# Mutating a nanobody against an archaeal RelE/StbE toxin

The target was an archaeal type II toxin-antitoxin system mRNA interferase toxin of the RelE/StbE family.

Target sequence: MKYKLQLSNKTLKHLKKLDKYQKIEIIKVFQRIVDNPYMFKPLRYELKGYYRARIGRYRIIFKIDKDIVFIVGIEHRKKAY

Starting nanobody, numbered sequentially: QVQLVESGGALVQPGGSLRLSCAASGFISDILMTRWYRQAPGKEREWVAGMFTEDGVTSYEDSVKGRFTISRDDARNTVYLQMNSLKPEDTAVYYCNVLSTLSYWGQGTQVTVSS

The two are predicted to dock like this:
Amino acid sequence: MKYKLQLSNKTLKHLKKLDKYQKIEIIKVFQRIVDNPYMFKPLRYELKGYYRARIGRYRIIFKIDKDIVFIVGIEHRKKAY
Amino acid sequence: QVQLVESGGALVQPGGSLRLSCAASGFISDILMTRWYRQAPGKEREWVAGMFTEDGVTSYEDSVKGRFTISRDDARNTVYLQMNSLKPEDTAVYYCNVLSTLSYWGQGTQVTVSS
């Protein structure tokens, strides 16, 4: 096992509110992230050190600390960096 | 500290069925999803199935789709993996995982499919 997922209570509650099709995809995307988190797009400027993965109109923002992938948030694509 | 315990692993003939169980030793609040993984000898651990626990939305690895079903019994606070039409390729140690704000793992249960 390469990486462990962690997430805030706020992020957890946001993920529960996604629609069915987004939830199906998030199950798969979380697996892709923990398999190889560094293959995702790194963010720049004020979000340097963070990464993103897309789910439809949303994106997941995460950071990596040793063997932990911390899911920082989920953002609507129009406003997300 | 909360521990997950898998059970139900056994030796079974090809074409057979088996139901794995996963129970927590204590309370885990605000569970997001429950997942099953497996690891065959000499191979990397692979994802098998996942479920958003509250509304039951599921997804499966292609090789088990239609044969395996993840489910939950709220009254017993137990998650299951029903495995039908088992093949020798399904032989592995099966692990359950619960994701809340933290990730919890079990110790695994051995499933062997052999004629």
């Amino acid at each position: 096992m390469k990486y462990k997922l962690q997430l805030s209570n706020k992020t957890l509650k946001h993920l529960k509110k996604l629609d069915k099709y987004q939830k199906i995809e998030i199950i798969k995307v979380f697996q892709r992230i923990v398999d190889n988190p560094y293959m995702f797009k790194p963010l720049r400027y004020e979000l340097k050190g963070y990464y993103r993965a897309r789910i439809g109109r949303y994106r997941i923002i995460f950071k990596i600390d040793k063997d932990i992938v911390f899911i920082v948030g989920i953002e609507h694509r129009k406003k997300a960096y | 500290q909360v521990q997950l315990v898998e059970s139900g692993g056994a030796l079974v003939q090809p074409g057979g069925s088996l139901r794995l169980s996963c129970a927590a030793s204590g309370f885990i609040s605000d569970i997001l999803m429950t997942r099953w993984y497996r690891q065959a000898p000499g191979k990397e651990r692979e994802w098998v199935a996942g479920m958003f626990t509250e509304d039951g939305v599921t997804s499966y690895e292609d090789s088990v789709k239609g044969r395996f079903t993840i489910s939950r019994d709220d009254a017993r606070n137990t998650v299951y993996l029903q495995m039908n039409s088992l093949k020798p390729e399904d032989t592995a140690v099966y692990y359950c995982n619960v994701l809340s704000t933290l990730s919890y793992w079990g110790q695994g249960t051995q499933v062997t499919v052999s004629s």

All structures and effects on binding below were computed, so treat them as a model's presumably reasonable guesses and not as measurements.

## Round 1: F52M

The binder with F52M was expected to bind far less avidly than the starting design, which served as the reference (the best design so far). In CDR2, F52 had rested against the target's helical residues K23, I26 and I27. With methionine, no reliable binding pose emerged, perhaps because a flexible chain could not replace the broad, flat ring.

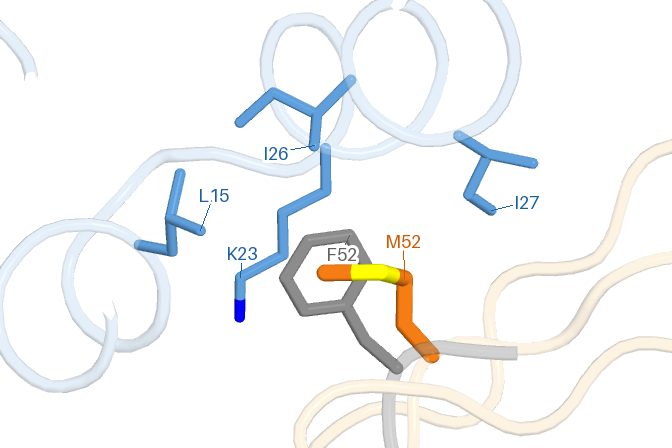
F52M with target L15, K23, I26 and I27, showing the old side chain in gray, the new one in orange and target residues in blue. In every panel, a dashed line is a polar contact in that particular model; some don't hold up in repeat predictions, and the text doesn't count them.

## Round 2: D30N

With D30N, the binder was predicted to hold the target much less firmly. This CDR1 aspartate had touched target L12 and formed a salt bridge with K16. Asparagine kept the size but removed the charge, which may explain why the model could no longer place the binder with confidence.

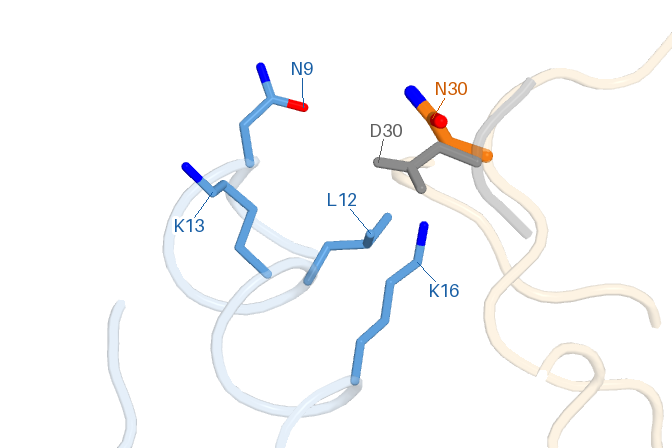
D30N near target N9, L12, K13 and K16.

## Round 3: L102R

Following L102R, the complex showed improved predicted binding, and this became the reference. The CDR3 leucine had lain against target Q6, whereas arginine only grazed L5 and Q6. The binder's T101 also lost its packing against target L7, so the contacts did not explain the gain.

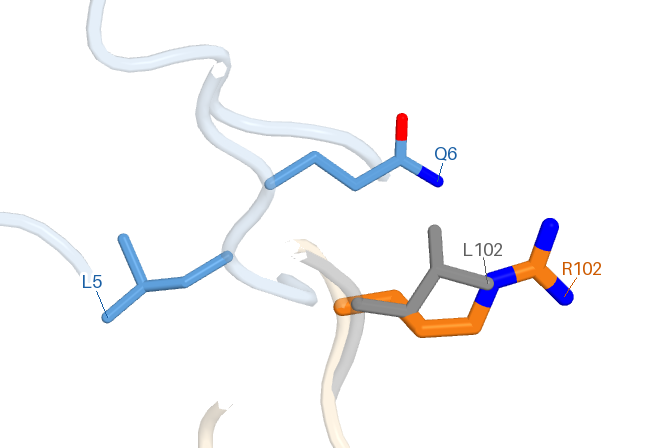
L102R beside target L5 and Q6.

## Round 4: S100L

The computed effect of S100L was strongly unfavorable for binding. The small CDR3 serine had only brushed target L7 and L12. Although leucine matched those neighbors chemically, it left the pose uncertain, possibly because the loop accommodated a larger side chain poorly.

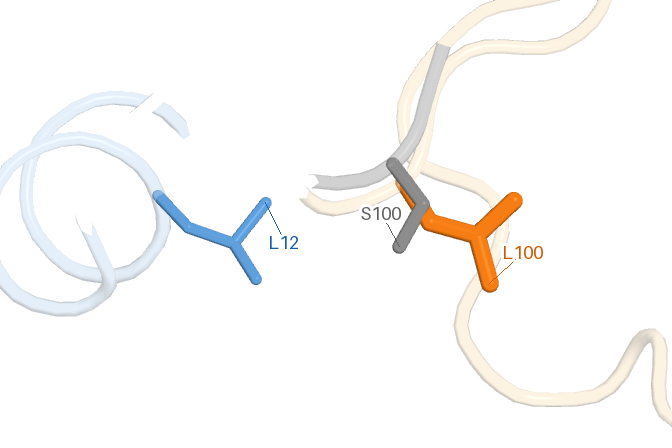
S100L next to target L12.

## Round 5: S59Y

The S59Y binder was expected to bind less avidly than the reference. Serine in this CDR2 position had sat against target I27 and K28, while tyrosine met I24 and K28. Elsewhere, the binder's M33 lost contact with target I26 and F30, and its W47 with target Q31. The bulky ring may have nudged the binder away from the helix.

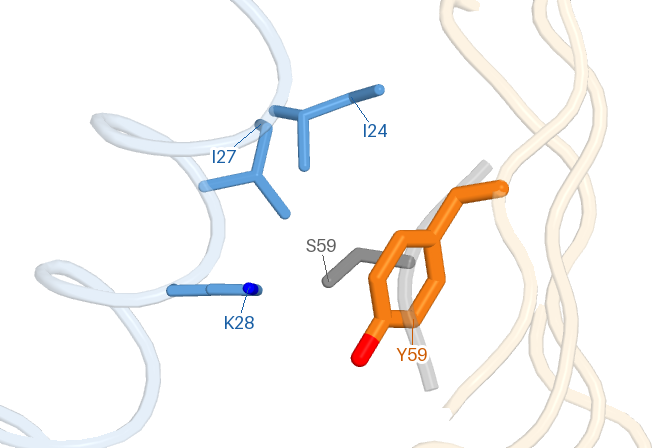
S59Y with target I24, I27 and K28.

## Round 6: F52Y

With F52Y, the binder held the target far less firmly in the prediction. In the reference, F52 nestled among target L15, K23, I26 and I27. Tyrosine added just a hydroxyl, yet gave no dependable pose. Burying that polar group in a snug, greasy site was probably costly.

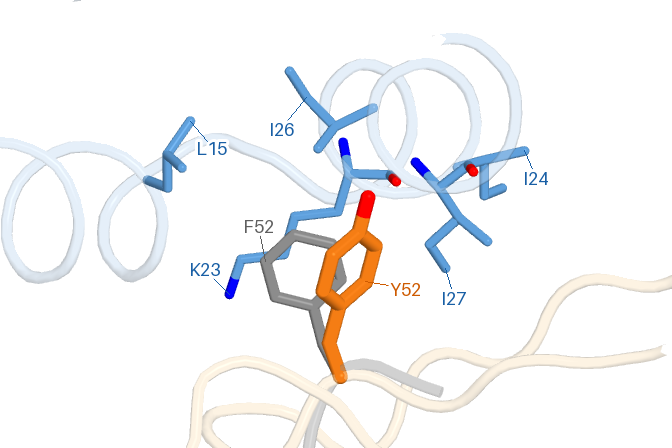
F52Y laid onto the earlier design's pose, with target L15, K23, I24, I26 and I27.

## Round 7: D30S and F52H

Following D30S and F52H together, modelled binding was severely impaired. In this reference, binder D30 only skimmed target N9, L12 and K16, while F52 remained seated against L15, K23, I26 and I27. The double mutant had no convincing pose. Losing the charge, introducing a smaller polar ring, or both could have been responsible.

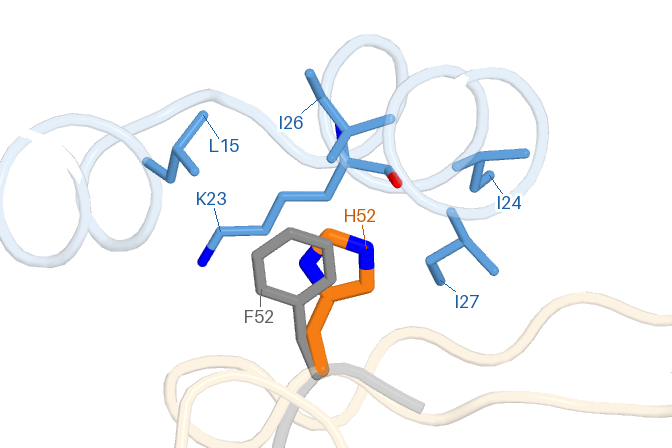
F52H laid onto the earlier design's pose, with target L15, K23, I24, I26 and I27.

## Round 8: M33N

M33N was predicted to be highly unfavorable for binding. This CDR1 methionine had reached target I26, I27 and F30, an entirely hydrophobic patch. A shorter, polar asparagine likely covered it poorly, and the model found no pose it could trust.

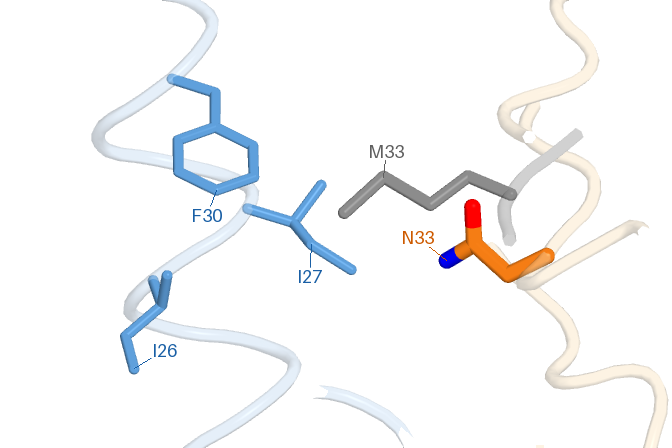
M33N facing target I26, I27 and F30.

## Round 9: M33L and S100E

The binder carrying M33L and S100E was expected to bind much less avidly, and its placement was unresolved. Leucine kept a nonpolar group for target I26, I27 and F30, but was branched and shorter than methionine. Glutamate added bulk and charge where serine had grazed target L7 and L12. Either could have hurt, so this did not rule out M33L alone.

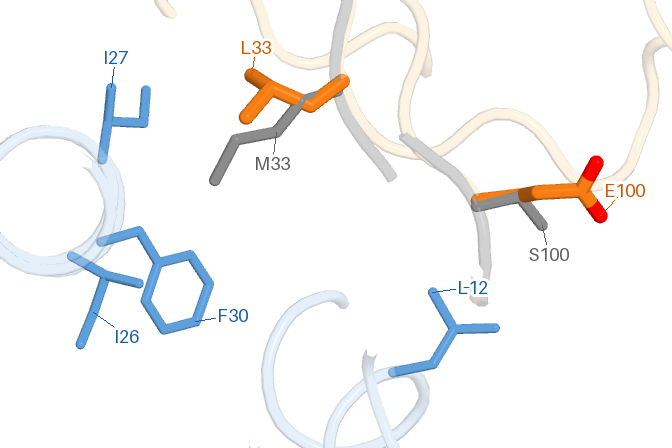
M33L and S100E with target L12, I26, I27 and F30.

## Round 10: D55E

With D55E, the predicted hold on the target was far weaker. In CDR2, D55 had leaned on target K23 and formed a salt bridge with it. Glutamate preserved the charge but produced no reliable pose, suggesting that the exact position of the carboxylate mattered.

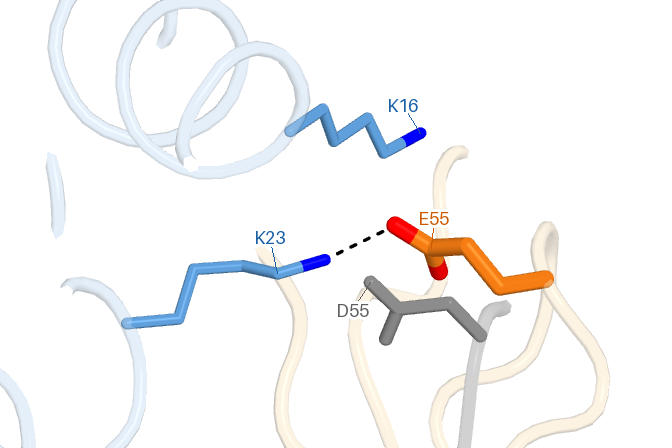
D55E near target K16 and K23.

## Round 11: L99W

Following L99W, computed binding fell sharply. L99 in CDR3 had fitted against target L5, L7 and F30, where the strand region met the helix. Tryptophan was presumably too large for that hydrophobic spot, and no well-defined complex resulted.

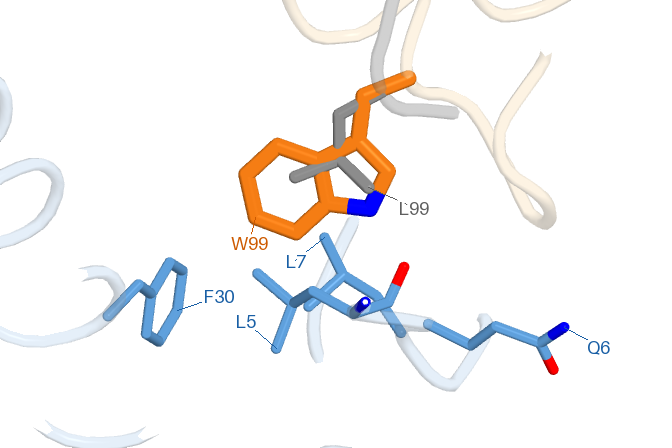
L99W with target L5, Q6, L7 and F30.

## Round 12: F52I and T58E

The predicted effect of F52I with T58E was strongly unfavorable, and the pose became uncertain. Isoleucine removed the ring that had contacted target L15, K23, I26 and I27. Glutamate replaced a CDR2 threonine that had only brushed target I24 and I27. Earlier results made the lost ring a likely suspect, but the two effects were not separated.

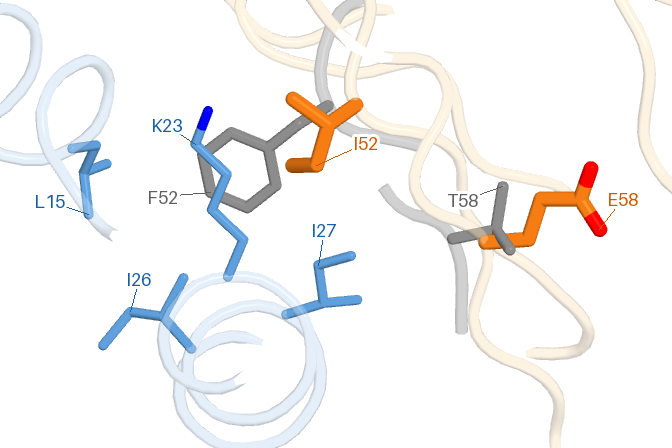
F52I and T58E, with target L15, K23, I26 and I27.

## Round 13: F52S

The F52S binder was expected to bind far less avidly than the reference. Serine offered little surface to target L15, K23, I26 and I27, and the model could not settle on a pose. Together with the other substitutions here, this suggested that the site needed both the shape and the nonpolar character of phenylalanine.

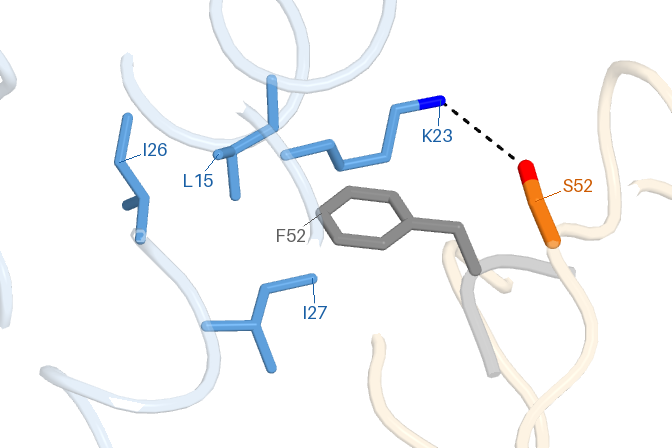
F52S opposite target L15, K23, I26 and I27.

## Round 14: S100Y

With S100Y, the binder was predicted to hold the target less firmly. Tyrosine made real contact with target L12, which serine had only grazed, but the binder's neighboring T101 lost its packing against target N9. Extra bulk may have disturbed the loop, though size could not be the whole story, since the smaller leucine had fared worse.

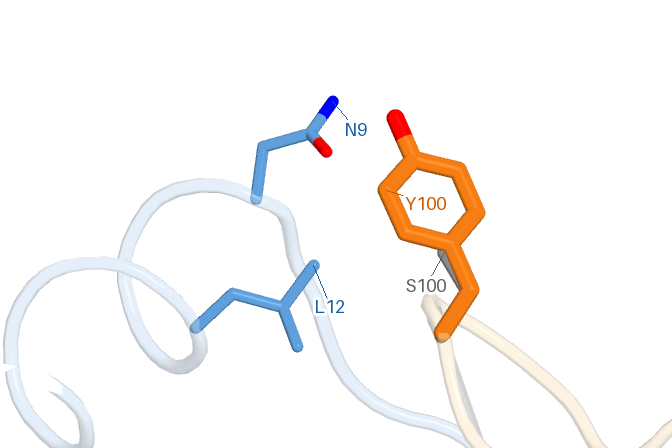
S100Y beside target N9 and L12.

## Round 15: L32Y

Following L32Y, the complex showed greatly impaired binding in the model. The CDR1 leucine had tucked against target L12 and L15, a natural match of aliphatic side chains. Tyrosine yielded no credible pose, probably because its longer, rigid ring and hydroxyl did not fit there.

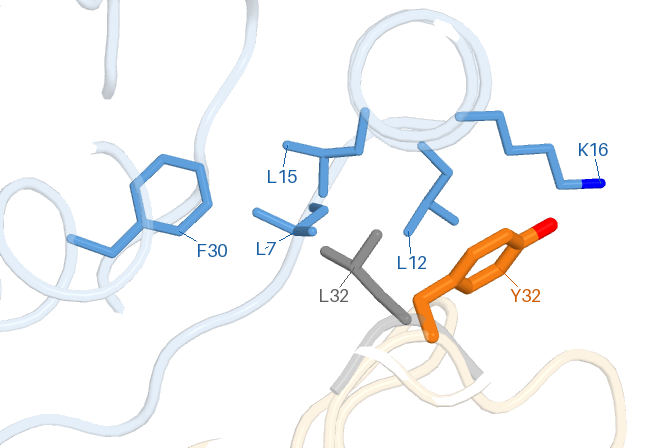
L32Y among target L7, L12, L15, K16 and F30.

## Round 16: R102L and S103T

The computed effect of R102L with S103T was favorable, and the pair was carried into the new reference. The restored leucine again lay against target Q6, and binder T101 regained its packing on target L7. Where S103 had merely brushed target L5, threonine formed a hydrogen bond to its backbone.

This design differed from the start only by S103T, and it outranked a design that had already beaten the start. That pointed to threonine as the useful change, perhaps because its branched side chain favors an extended backbone and oriented the hydroxyl well.

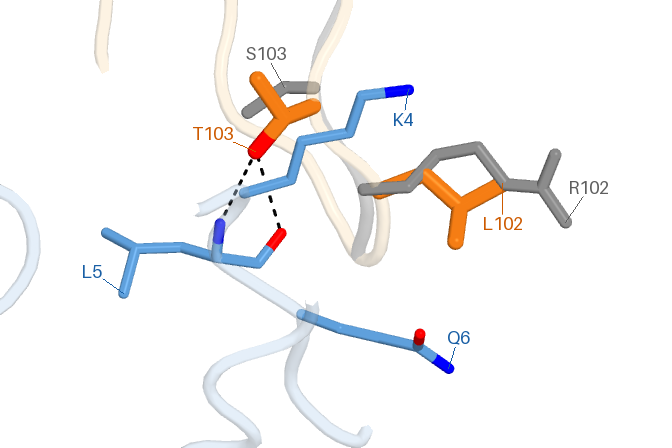
R102L and S103T alongside target K4, L5 and Q6.

## Round 17: D55N

The binder with D55N was expected to bind much less avidly than the reference. Asparagine matched aspartate's size but could not form the salt bridge to target K23, and no trustworthy pose was found. Taken with D55E, this implied that the position needed both the negative charge and the short reach.

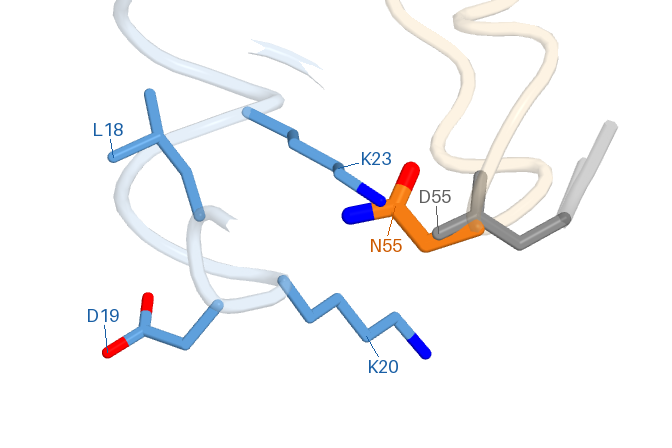
D55N laid onto the earlier design's pose, with target L18, D19, K20 and K23.

## Round 18: S59A

With S59A, the binder was predicted to hold the target more firmly, making this the new reference. Alanine touched target I27 and K28, just as serine had. Dropping the hydroxyl plausibly suited those hydrocarbon surfaces without adding the bulk that tyrosine had brought.

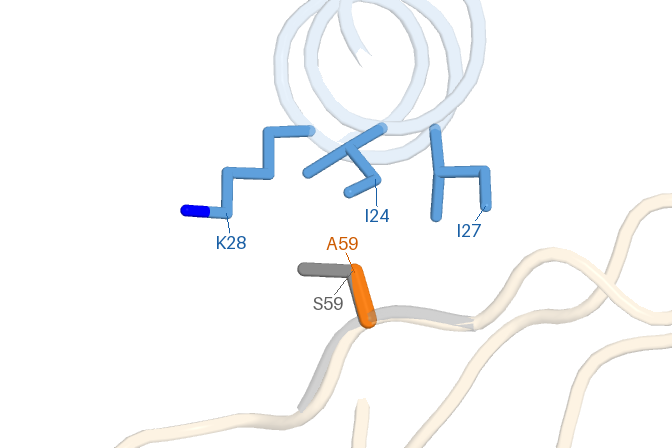
S59A with target I24, I27 and K28.

## Round 19: M51V

Following M51V, predicted binding was greatly impaired, so the reference stood. This CDR2 methionine had only grazed target I27, and valine made no consistent target contact. However, binder M33 lost contact with target I26, Y37 with M1, and F52 with L15. M51 may therefore have acted as an internal support for the binding surface.

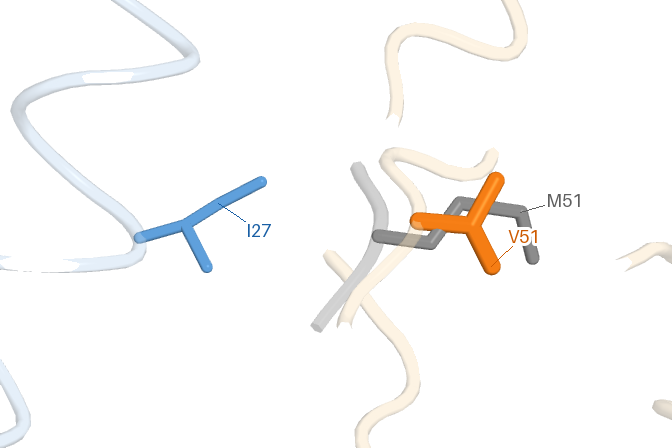
M51V near target I27.

## The best design

The best design came from round 18. It carried S59A and S103T, with position 102 back at leucine, and was predicted to bind far better than the start, with a confidently modelled interface.

Final sequence: QVQLVESGGALVQPGGSLRLSCAASGFISDILMTRWYRQAPGKEREWVAGMFTEDGVTAYEDSVKGRFTISRDDARNTVYLQMNSLKPEDTAVYYCNVLSTLTYWGQGTQVTVSS

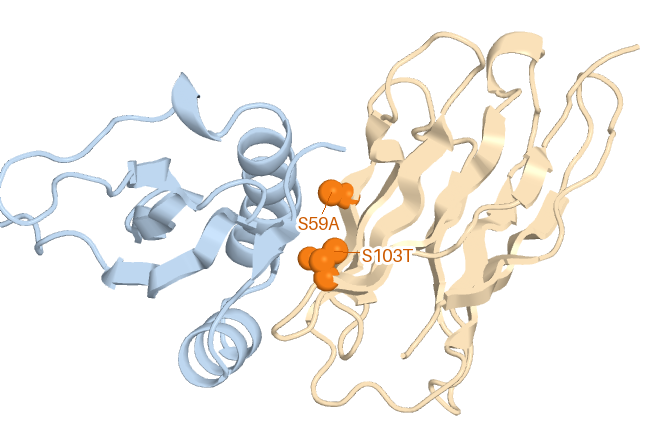
The whole final complex, with the target in pale blue, the binder in pale orange and side chains that differ from the start as orange spheres.

## What this target wants from a binder

The predictions favored a closely fitted hydrophobic center. On the binder, that meant phenylalanine at 52 against target L15, K23, I26 and I27, and methionine at 33 against I26, I27 and F30. It also meant leucine at 32 for target L12 and L15, and at 99 for L5, L7 and F30. Alanine was preferred at binder position 59, and methionine was worth keeping at 51 despite its minimal contact.

Around that center, the model favored acidic residues facing target lysines, with binder D30 and E54 pairing with K16, and D55 with K23. In CDR3, it favored threonine at 103, hydrogen bonded to the backbone of target L5, alongside a backbone hydrogen bond from binder T101 to target L7. Binder position 102 accepted leucine or arginine. Framework residues Y37, W47 and W105, and V57 in CDR2, also contacted the target, but like E54 and T101 they were never varied.

The changes to avoid, by these predictions, were replacing binder F52, making position 33 polar, neutralizing D30 or D55, lengthening D55, shortening M51 to valine, and adding bulk at 32, 59, 99 or 100. The changes that lasted were small refinements around an intact core.